# Shaping a nanobody against the sulfur carrier TusA

A phenylalanine on one of the target's helices was the landmark of this site, with hydrophobic and charged side chains around it. The target was TusA, a sulfur carrier protein from Gammaproteobacteria, and the binder was a nanobody. All structures and binding effects here came from a prediction model, so they are presumably sensible estimates, but none was measured.

Target sequence: MSDHNQVLDTQGLYCPEPVMMLHGVVRKMAPGEVVKIIATDPSTERDIPKFCNFLGHPLVKQEHDGELYYYWVQKKVS

Starting nanobody: QVQLVESGGGLVQAGDSLRLSCAASGLTSHIAIEGWFRQAPGREREFVASIIVANGDTYGTDSVKGRFAISRDNAKNTMYLQMNSLKPEDTAVYYCAALSLSRSRPSEMYWGQGTQVTVSS

Computed backbone of the complex, before any changes:
Amino acid sequence: MSDHNQVLDTQGLYCPEPVMMLHGVVRKMAPGEVVKIIATDPSTERDIPKFCNFLGHPLVKQEHDGELYYYWVQKKVS
Amino acid sequence: QVQLVESGGGLVQAGDSLRLSCAASGLTSHIAIEGWFRQAPGREREFVASIIVANGDTYGTDSVKGRFAISRDNAKNTMYLQMNSLKPEDTAVYYCAALSLSRSRPSEMYWGQGTQVTVSS
Repeated sequence: MSDHNQVLDTQGLYCPEPVMMLHGVVRKMAPGEVVKIIATDPSTERDIPKFCNFLGHPLVKQEHDGELYYYWVQKKVS
Repeated sequence: QVQLVESGGGLVQAGDSLRLSCAASGLTSHIAIEGWFRQAPGREREFVASIIVANGDTYGTDSVKGRFAISRDNAKNTMYLQMNSLKPEDTAVYYCAALSLSRSRPSEMYWGQGTQVTVSS
């Protein structure tokens, strides 16, 4: 069973671009769908949780592996 | 620091329109996202709509889709919420909010003080 419905690749991008792209993706998602974000900007560790809190979208998982940061953001059910 | 001031609230009848304004001042150059939220008595604050400052992309919650439109005048650092076809269930205190994102500063969320919108039947 997949833990995401789609992937958003933001490698090589810097604040605020990963969050801007995430906003654009989430606006098109159906409620409850999950996007997995891949990032290299360390700023995403503070930015993405703040974005999730701002719009009310659960940040359901995050991981940091070497230079890569991963976030699973679920569009709120309502 | 960023300061947000809402205006334009009031008492209206069902079916009427209102336009809310949110003026931003202070260190506004890193505001990435602005939004409108509302809180009715006894309920949790809920998201209404958001806009990306740099490109104008917007998103609105389903319950207001087609009735409310968010916009921004970047020259004036002012965000708007155009509310059409108002219903009594739209009655709430409306808050503007901003998310400041910067590589060199902590991410911060700023809130206005709120403006009351009351829709009578």

Numbering is sequential along each chain, without an antibody numbering scheme. Each variant was built from the working design, the best so far, and compared with it. All mutations were in the nanobody.

## Around TusA's Phe54 and His23

The first variant changed alanine 98 to leucine in CDR3, where the alanine only grazed target Phe54. This was predicted to destabilize the complex. Leucine came no closer to real packing on Phe54, and binder Tyr59 picked up target His57. The contacts did not explain the drop.

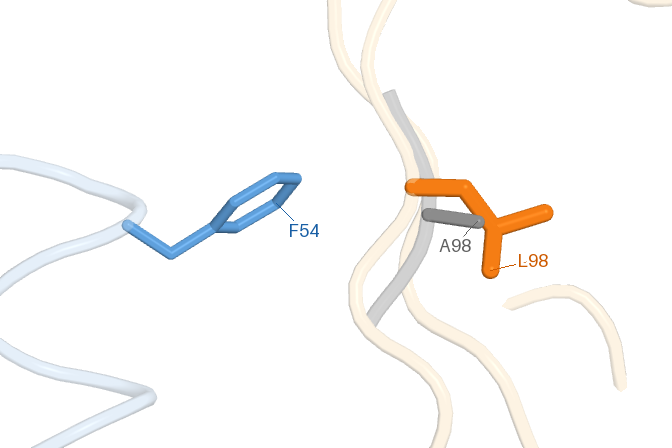
Alanine 98 to leucine near target Phe54, with the old side chain gray, the new one orange and target residues blue, as in all close-ups. Here and below, any dashes link polar atoms that lie close in one sampled model; only those that persist from model to model count as bonds in the text.

Next came glutamate 34 to histidine, serine 50 to glycine and arginine 105 to tryptophan. Glu34 had brushed target Phe54, Ser50 had hydrogen-bonded to target His23, and Arg105 had made a backbone hydrogen bond with target Arg46. The variant ranked far lower. Both bonds vanished, and CDR2 also lost its hold on target Met20 and Arg27. Removing the serine hydroxyl may have loosened that loop, though the three effects could not be separated.

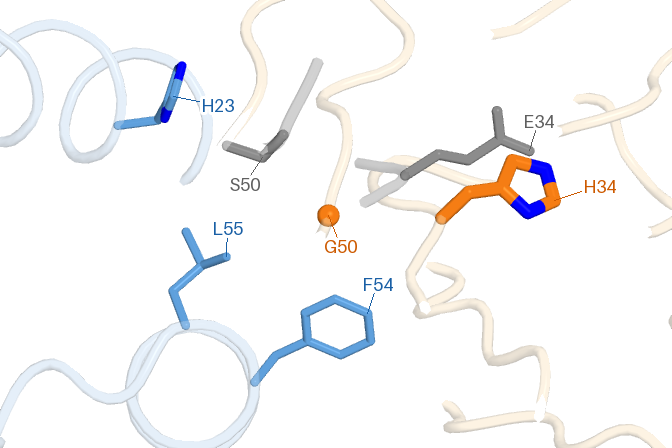
Serine 50 to glycine and glutamate 34 to histidine, with target His23, Phe54 and Leu55.

Another variant combined isoleucine 33 to glutamate, glycine 35 to valine and alanine 54 to glutamate. Ile33 in CDR1 had packed against target Phe51 and Phe54, Gly35 had skimmed Phe54, and the binder's Ala54 had rested on target Met20. By the model, binding became much less likely, and no reliable pose emerged. Placing carboxylates against hydrophobic surfaces was a plausible cause.

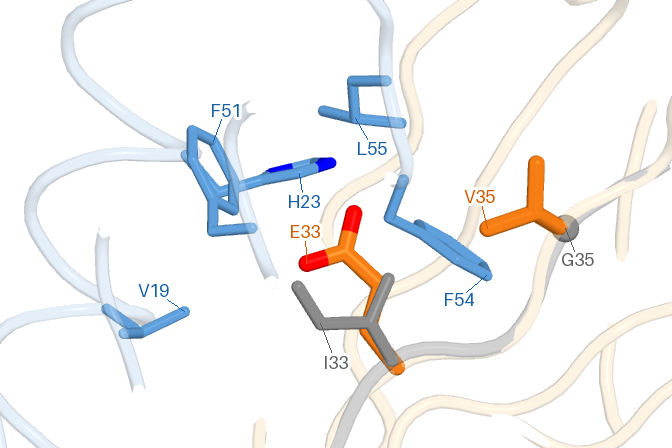
Isoleucine 33 to glutamate and glycine 35 to valine, overlaid on the earlier pose near target Phe51, Phe54 and Leu55.

Isoleucine 52 to tyrosine was tried with alanine 98 to isoleucine and serine 102 to lysine. Ile52 had lain against target Met20 and His23, Ala98 had been at the fringe of target Phe54, and Ser102 had shared a backbone hydrogen bond with target Arg46. The set was predicted to diminish binding sharply. The model could not place the nanobody with confidence, perhaps because three larger side chains crowded the interface.

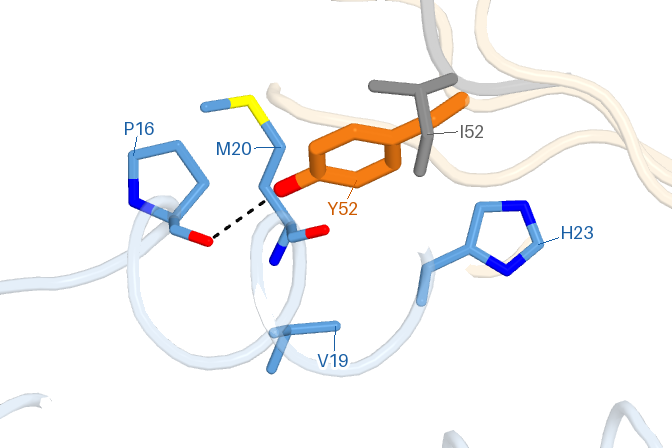
Isoleucine 52 to tyrosine beside target Pro16, Val19, Met20 and His23.

A further variant changed aspartate 57 to leucine and arginine 103 to alanine. Asp57 had hardly met target His23, while Arg103 had packed on the target loop at Tyr14 and Cys15. It ranked much lower and had no dependable pose. Alanine presumably could not reach that loop, but the leucine may have contributed too.

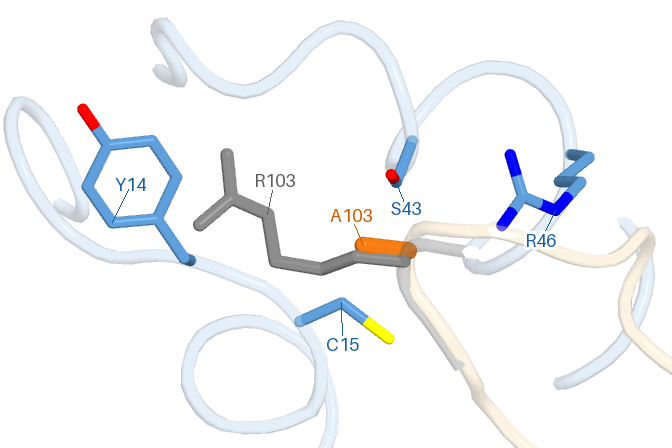
Arginine 103 to alanine, overlaid on the earlier pose with target Tyr14, Cys15, Ser43 and Arg46.

Serine 50 to tryptophan, on its own, replaced the CDR2 residue that hydrogen-bonded to target His23. The model predicted a strongly destabilized complex and found no convincing pose. Together with the glycine variant, this suggested a position suited to a small side chain that can hydrogen-bond.

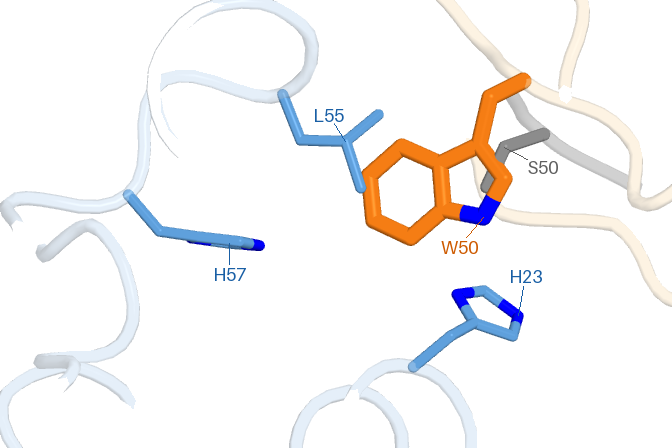
Serine 50 to tryptophan near target His23, Leu55 and His57.

Alanine 32 to leucine, tyrosine 59 to isoleucine and alanine 98 to leucine came together. The alanines had lightly touched target Pro16 and Phe54, respectively, and Tyr59 had packed on target Arg27 and Lys75. This variant was less likely to bind, by the model. Leu32 reached target Pro16, Val19 and Met20, and Ile59 lay on His23 and Arg27, but binder Ser107 lost its hydrogen bond to target Asp47. Leu98 had already ranked lower alone and could have accounted for the decline.

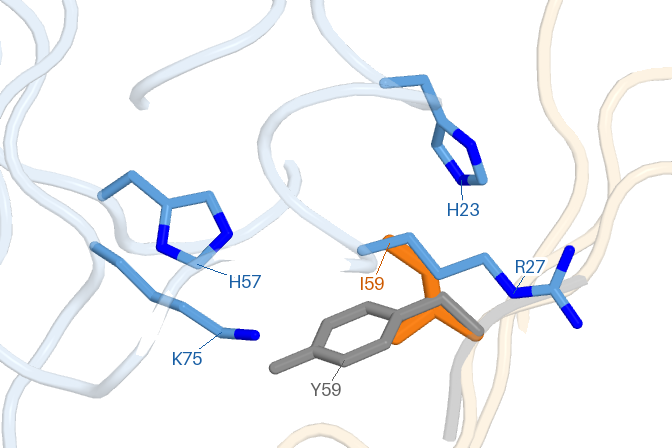
Tyrosine 59 to isoleucine among target His23, Arg27, His57 and Lys75.

Isoleucine 33 to serine and glycine 35 to leucine revisited the residues that packed on target Phe51 and Phe54 or, for the glycine, just grazed Phe54. Predicted binding fell steeply, with no trustworthy pose. As before, position 33 had turned polar while position 35 grew, so lost packing, crowding or both could have been responsible.

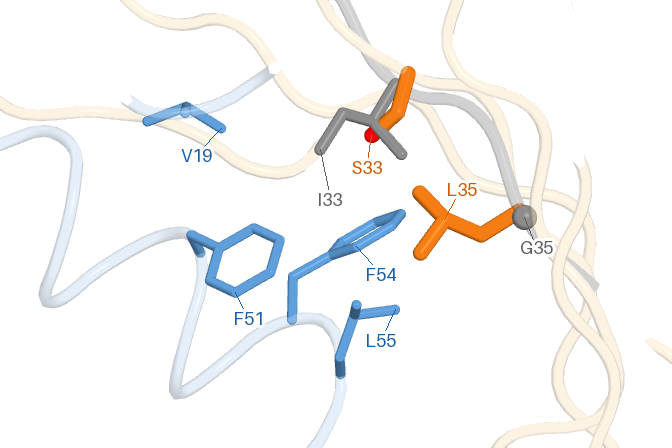
Isoleucine 33 to serine and glycine 35 to leucine, overlaid on the earlier pose with target Val19, Phe51, Phe54 and Leu55.

## CDR3 along TusA's Asp47 and Lys50

Leucine 101 to asparagine altered a side chain nestled against target Pro16, Val19 and Asp47. The variant ranked far lower, and its placement was uncertain. Asparagine is close to leucine in size, so the likely problem was a polar amide facing the nonpolar proline and valine.

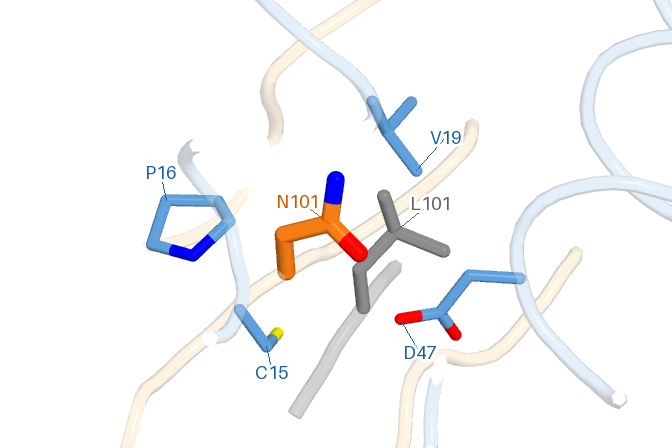
Leucine 101 to asparagine beside target Cys15, Pro16, Val19 and Asp47.

Methionine 109 to aspartate changed a residue that packed on target Phe54. It was predicted to stabilize the complex, and the variant became the working design. Asp109 stayed against Phe54 and formed a salt bridge with target Lys50, while binder Trp111 also settled onto the ring. The gain probably came from pairing the lysine's charge without giving up the aromatic contact.

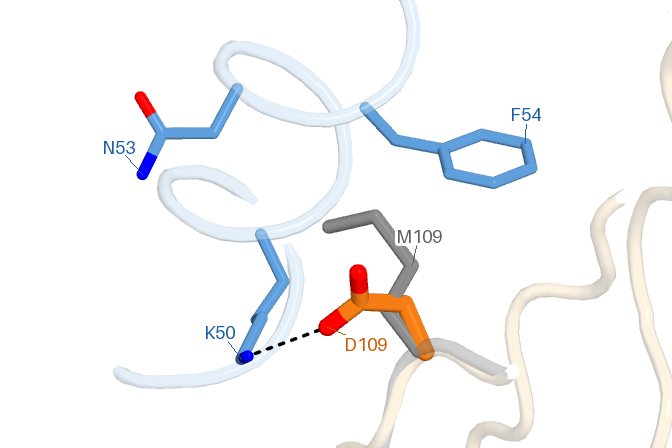
Methionine 109 to aspartate with target Lys50, Asn53 and Phe54.

On that background, leucine 99 to phenylalanine was paired with serine 102 to phenylalanine. Leu99 had packed on target Lys50, Phe51 and Phe54, and Ser102 by then only brushed target Cys15. The pair was predicted to diminish binding greatly. Phe99 kept the leucine's partners and added target Val19, while Phe102 merely skimmed Pro16. However, the nanobody shifted, and CDR2 lost its hydrogen bond to target His23 and its packing on Met20. The added bulk seemed to lever it out of place.

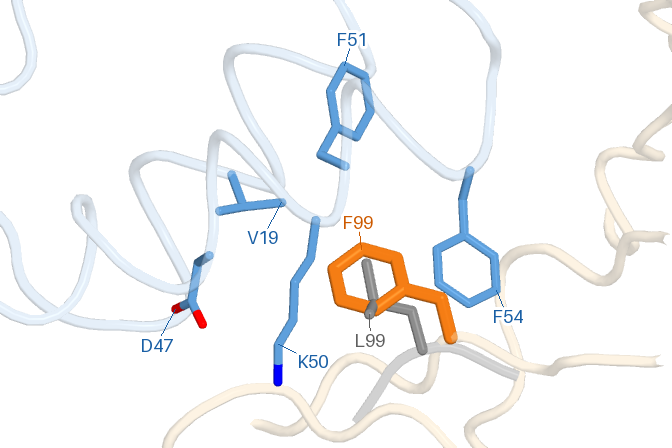
Leucine 99 to phenylalanine, from the paired variant, among target Val19, Asp47, Lys50, Phe51 and Phe54.

Isoleucine 52 to alanine and leucine 99 to proline shortened the side chains resting, respectively, on target Met20 and His23 and on target Lys50, Phe51 and Phe54. The result ranked much lower. Ala52 retained only Met20 and Pro99 only Phe54, and binder Ile33 left target Phe51. Despite new contacts elsewhere, the smaller residues probably underfilled the interface, and proline may also have bent CDR3.

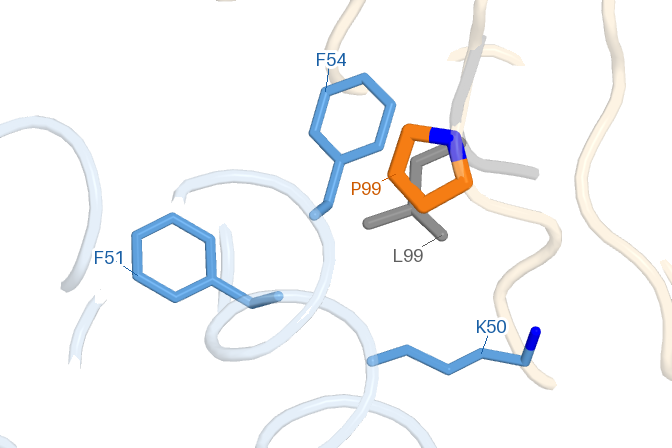
Leucine 99 to proline beside target Lys50, Phe51 and Phe54.

Leucine 99 to phenylalanine was then tested alone, again replacing the leucine against target Lys50, Phe51 and Phe54. It ranked lower, though less severely than the paired version. The ring again reached target Val19, the pose shifted, and CDR2 lost the same His23 bond and Met20 packing. This mutation was thus enough to move the nanobody, and Phe102 had apparently added to the cost.

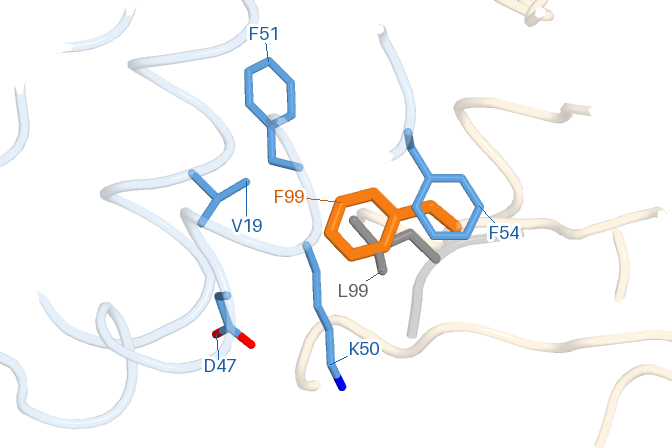
Leucine 99 to phenylalanine alone, with target Val19, Asp47, Lys50, Phe51 and Phe54.

Leucine 101 to arginine put a positive charge where leucine had touched target Pro16, Val19 and Asp47. By the model, this variant was far less likely to bind. Arg101 formed a salt bridge with Asp47 but abandoned Pro16 and Val19, and a shift in pose cost CDR2 contacts with target His23 and Met20. As with asparagine, polar chemistry seemed a poor substitute for hydrophobic fit.

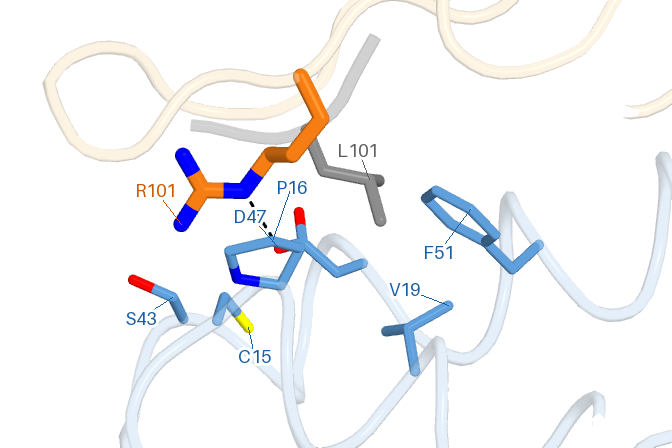
Leucine 101 to arginine near target Pro16, Val19, Asp47 and Phe51.

Leucine 99 to glycine removed the side chain that met target Lys50, Phe51 and Phe54. The predicted destabilization was large, and no credible pose remained. Glycine likely left a cavity and a floppier loop. With larger and smaller replacements both ranking lower, leucine appeared well sized here.

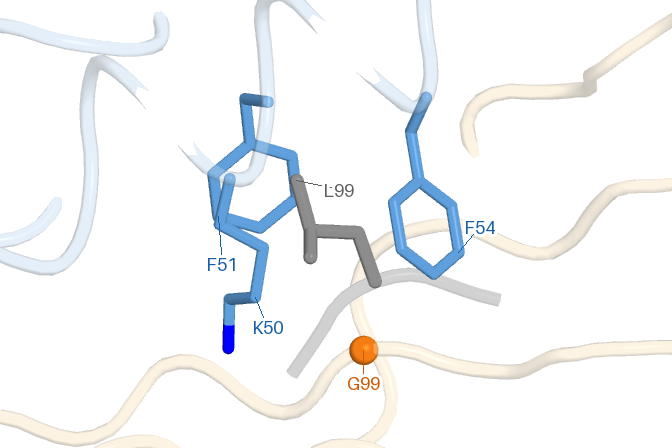
Leucine 99 to glycine facing target Lys50, Phe51 and Phe54.

## The edge near TusA's Arg27

One variant combined alanine 54 to serine, tyrosine 59 to asparagine and serine 107 to alanine. The binder's Ala54 had packed on target Met20, and Tyr59 on target Arg27 and Lys75. Ser107 had hydrogen-bonded to target Asp47 and leaned on Lys50. The combination was predicted to boost binding, and all three mutations entered the working design. Asn59 hydrogen-bonded to the backbone and side chain of target His23 and packed on Arg27. Ser54 barely reached Met20, Ala107 kept only Lys50, and binder Asp109 gained packing on that lysine. The new bonds may have helped, but no mutation was tested separately.

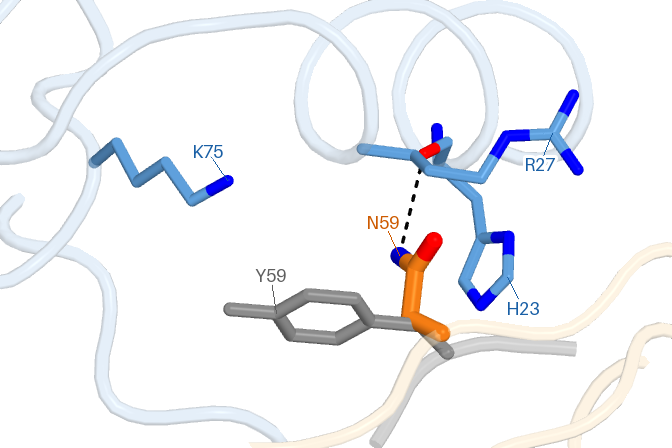
Tyrosine 59 to asparagine with target His23, Arg27 and Lys75.

Asparagine 59 to tyrosine was then joined by serine 100 to arginine. Asn59 had held those His23 bonds and touched target Arg27, whereas Ser100 had no consistent target contact. This variant ranked higher and became the working design. Tyr59 lay across target His23, Gly24 and Arg27, and the binder's Phe37 and Phe47 gained target Leu55 and Arg27, respectively, although some packing elsewhere was lost. Arg100 made no lasting contact, so its role was unexplained. Broad packing may have made up for the hydrogen bonds, which were evidently dispensable in this combination.

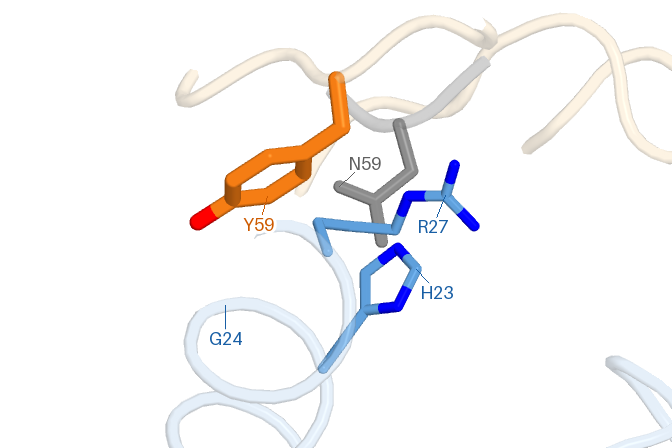
Asparagine 59 to tyrosine against target His23, Gly24 and Arg27.

## The interface as a whole

That variant was the best overall, ranking far higher than the start, with a confidently predicted interface. It carried alanine 54 to serine, serine 100 to arginine, serine 107 to alanine and methionine 109 to aspartate.

Final nanobody: QVQLVESGGGLVQAGDSLRLSCAASGLTSHIAIEGWFRQAPGREREFVASIIVSNGDTYGTDSVKGRFAISRDNAKNTMYLQMNSLKPEDTAVYYCAALRLSRSRPAEDYWGQGTQVTVSS

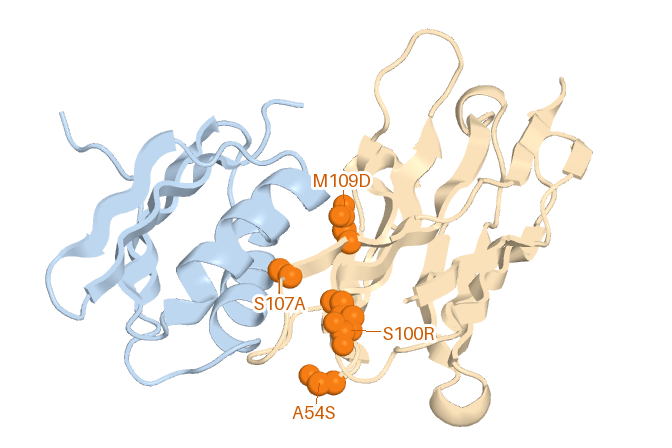
The final complex, with the target pale blue, the binder pale orange and side chains that differ from the start as orange spheres.

The predictions favored hydrophobic cover for TusA's Phe51, Phe54 and Leu55, supplied by binder Ile33, Phe37, Phe47, Ala97, Leu99 and Trp111. The clearest preferences were leucine at 99, leucine at 101 against target Pro16 and Val19, a small hydrogen-bonding serine at 50 for target His23, and aspartate at 109 to pair with target Lys50. With less direct evidence, they favored keeping Ile52 on target Met20, Tyr59 along target His23 to Arg27, and Arg103 by target Cys15.

They disfavored bulk at binder positions 50, 98 and 99, shrinking 99, and polar residues at 101, even one that made a salt bridge. Making 33 polar while enlarging 35 also fared badly. New contacts did not pay off in the model when they came with CDR2 losing its grip on target Met20 and His23.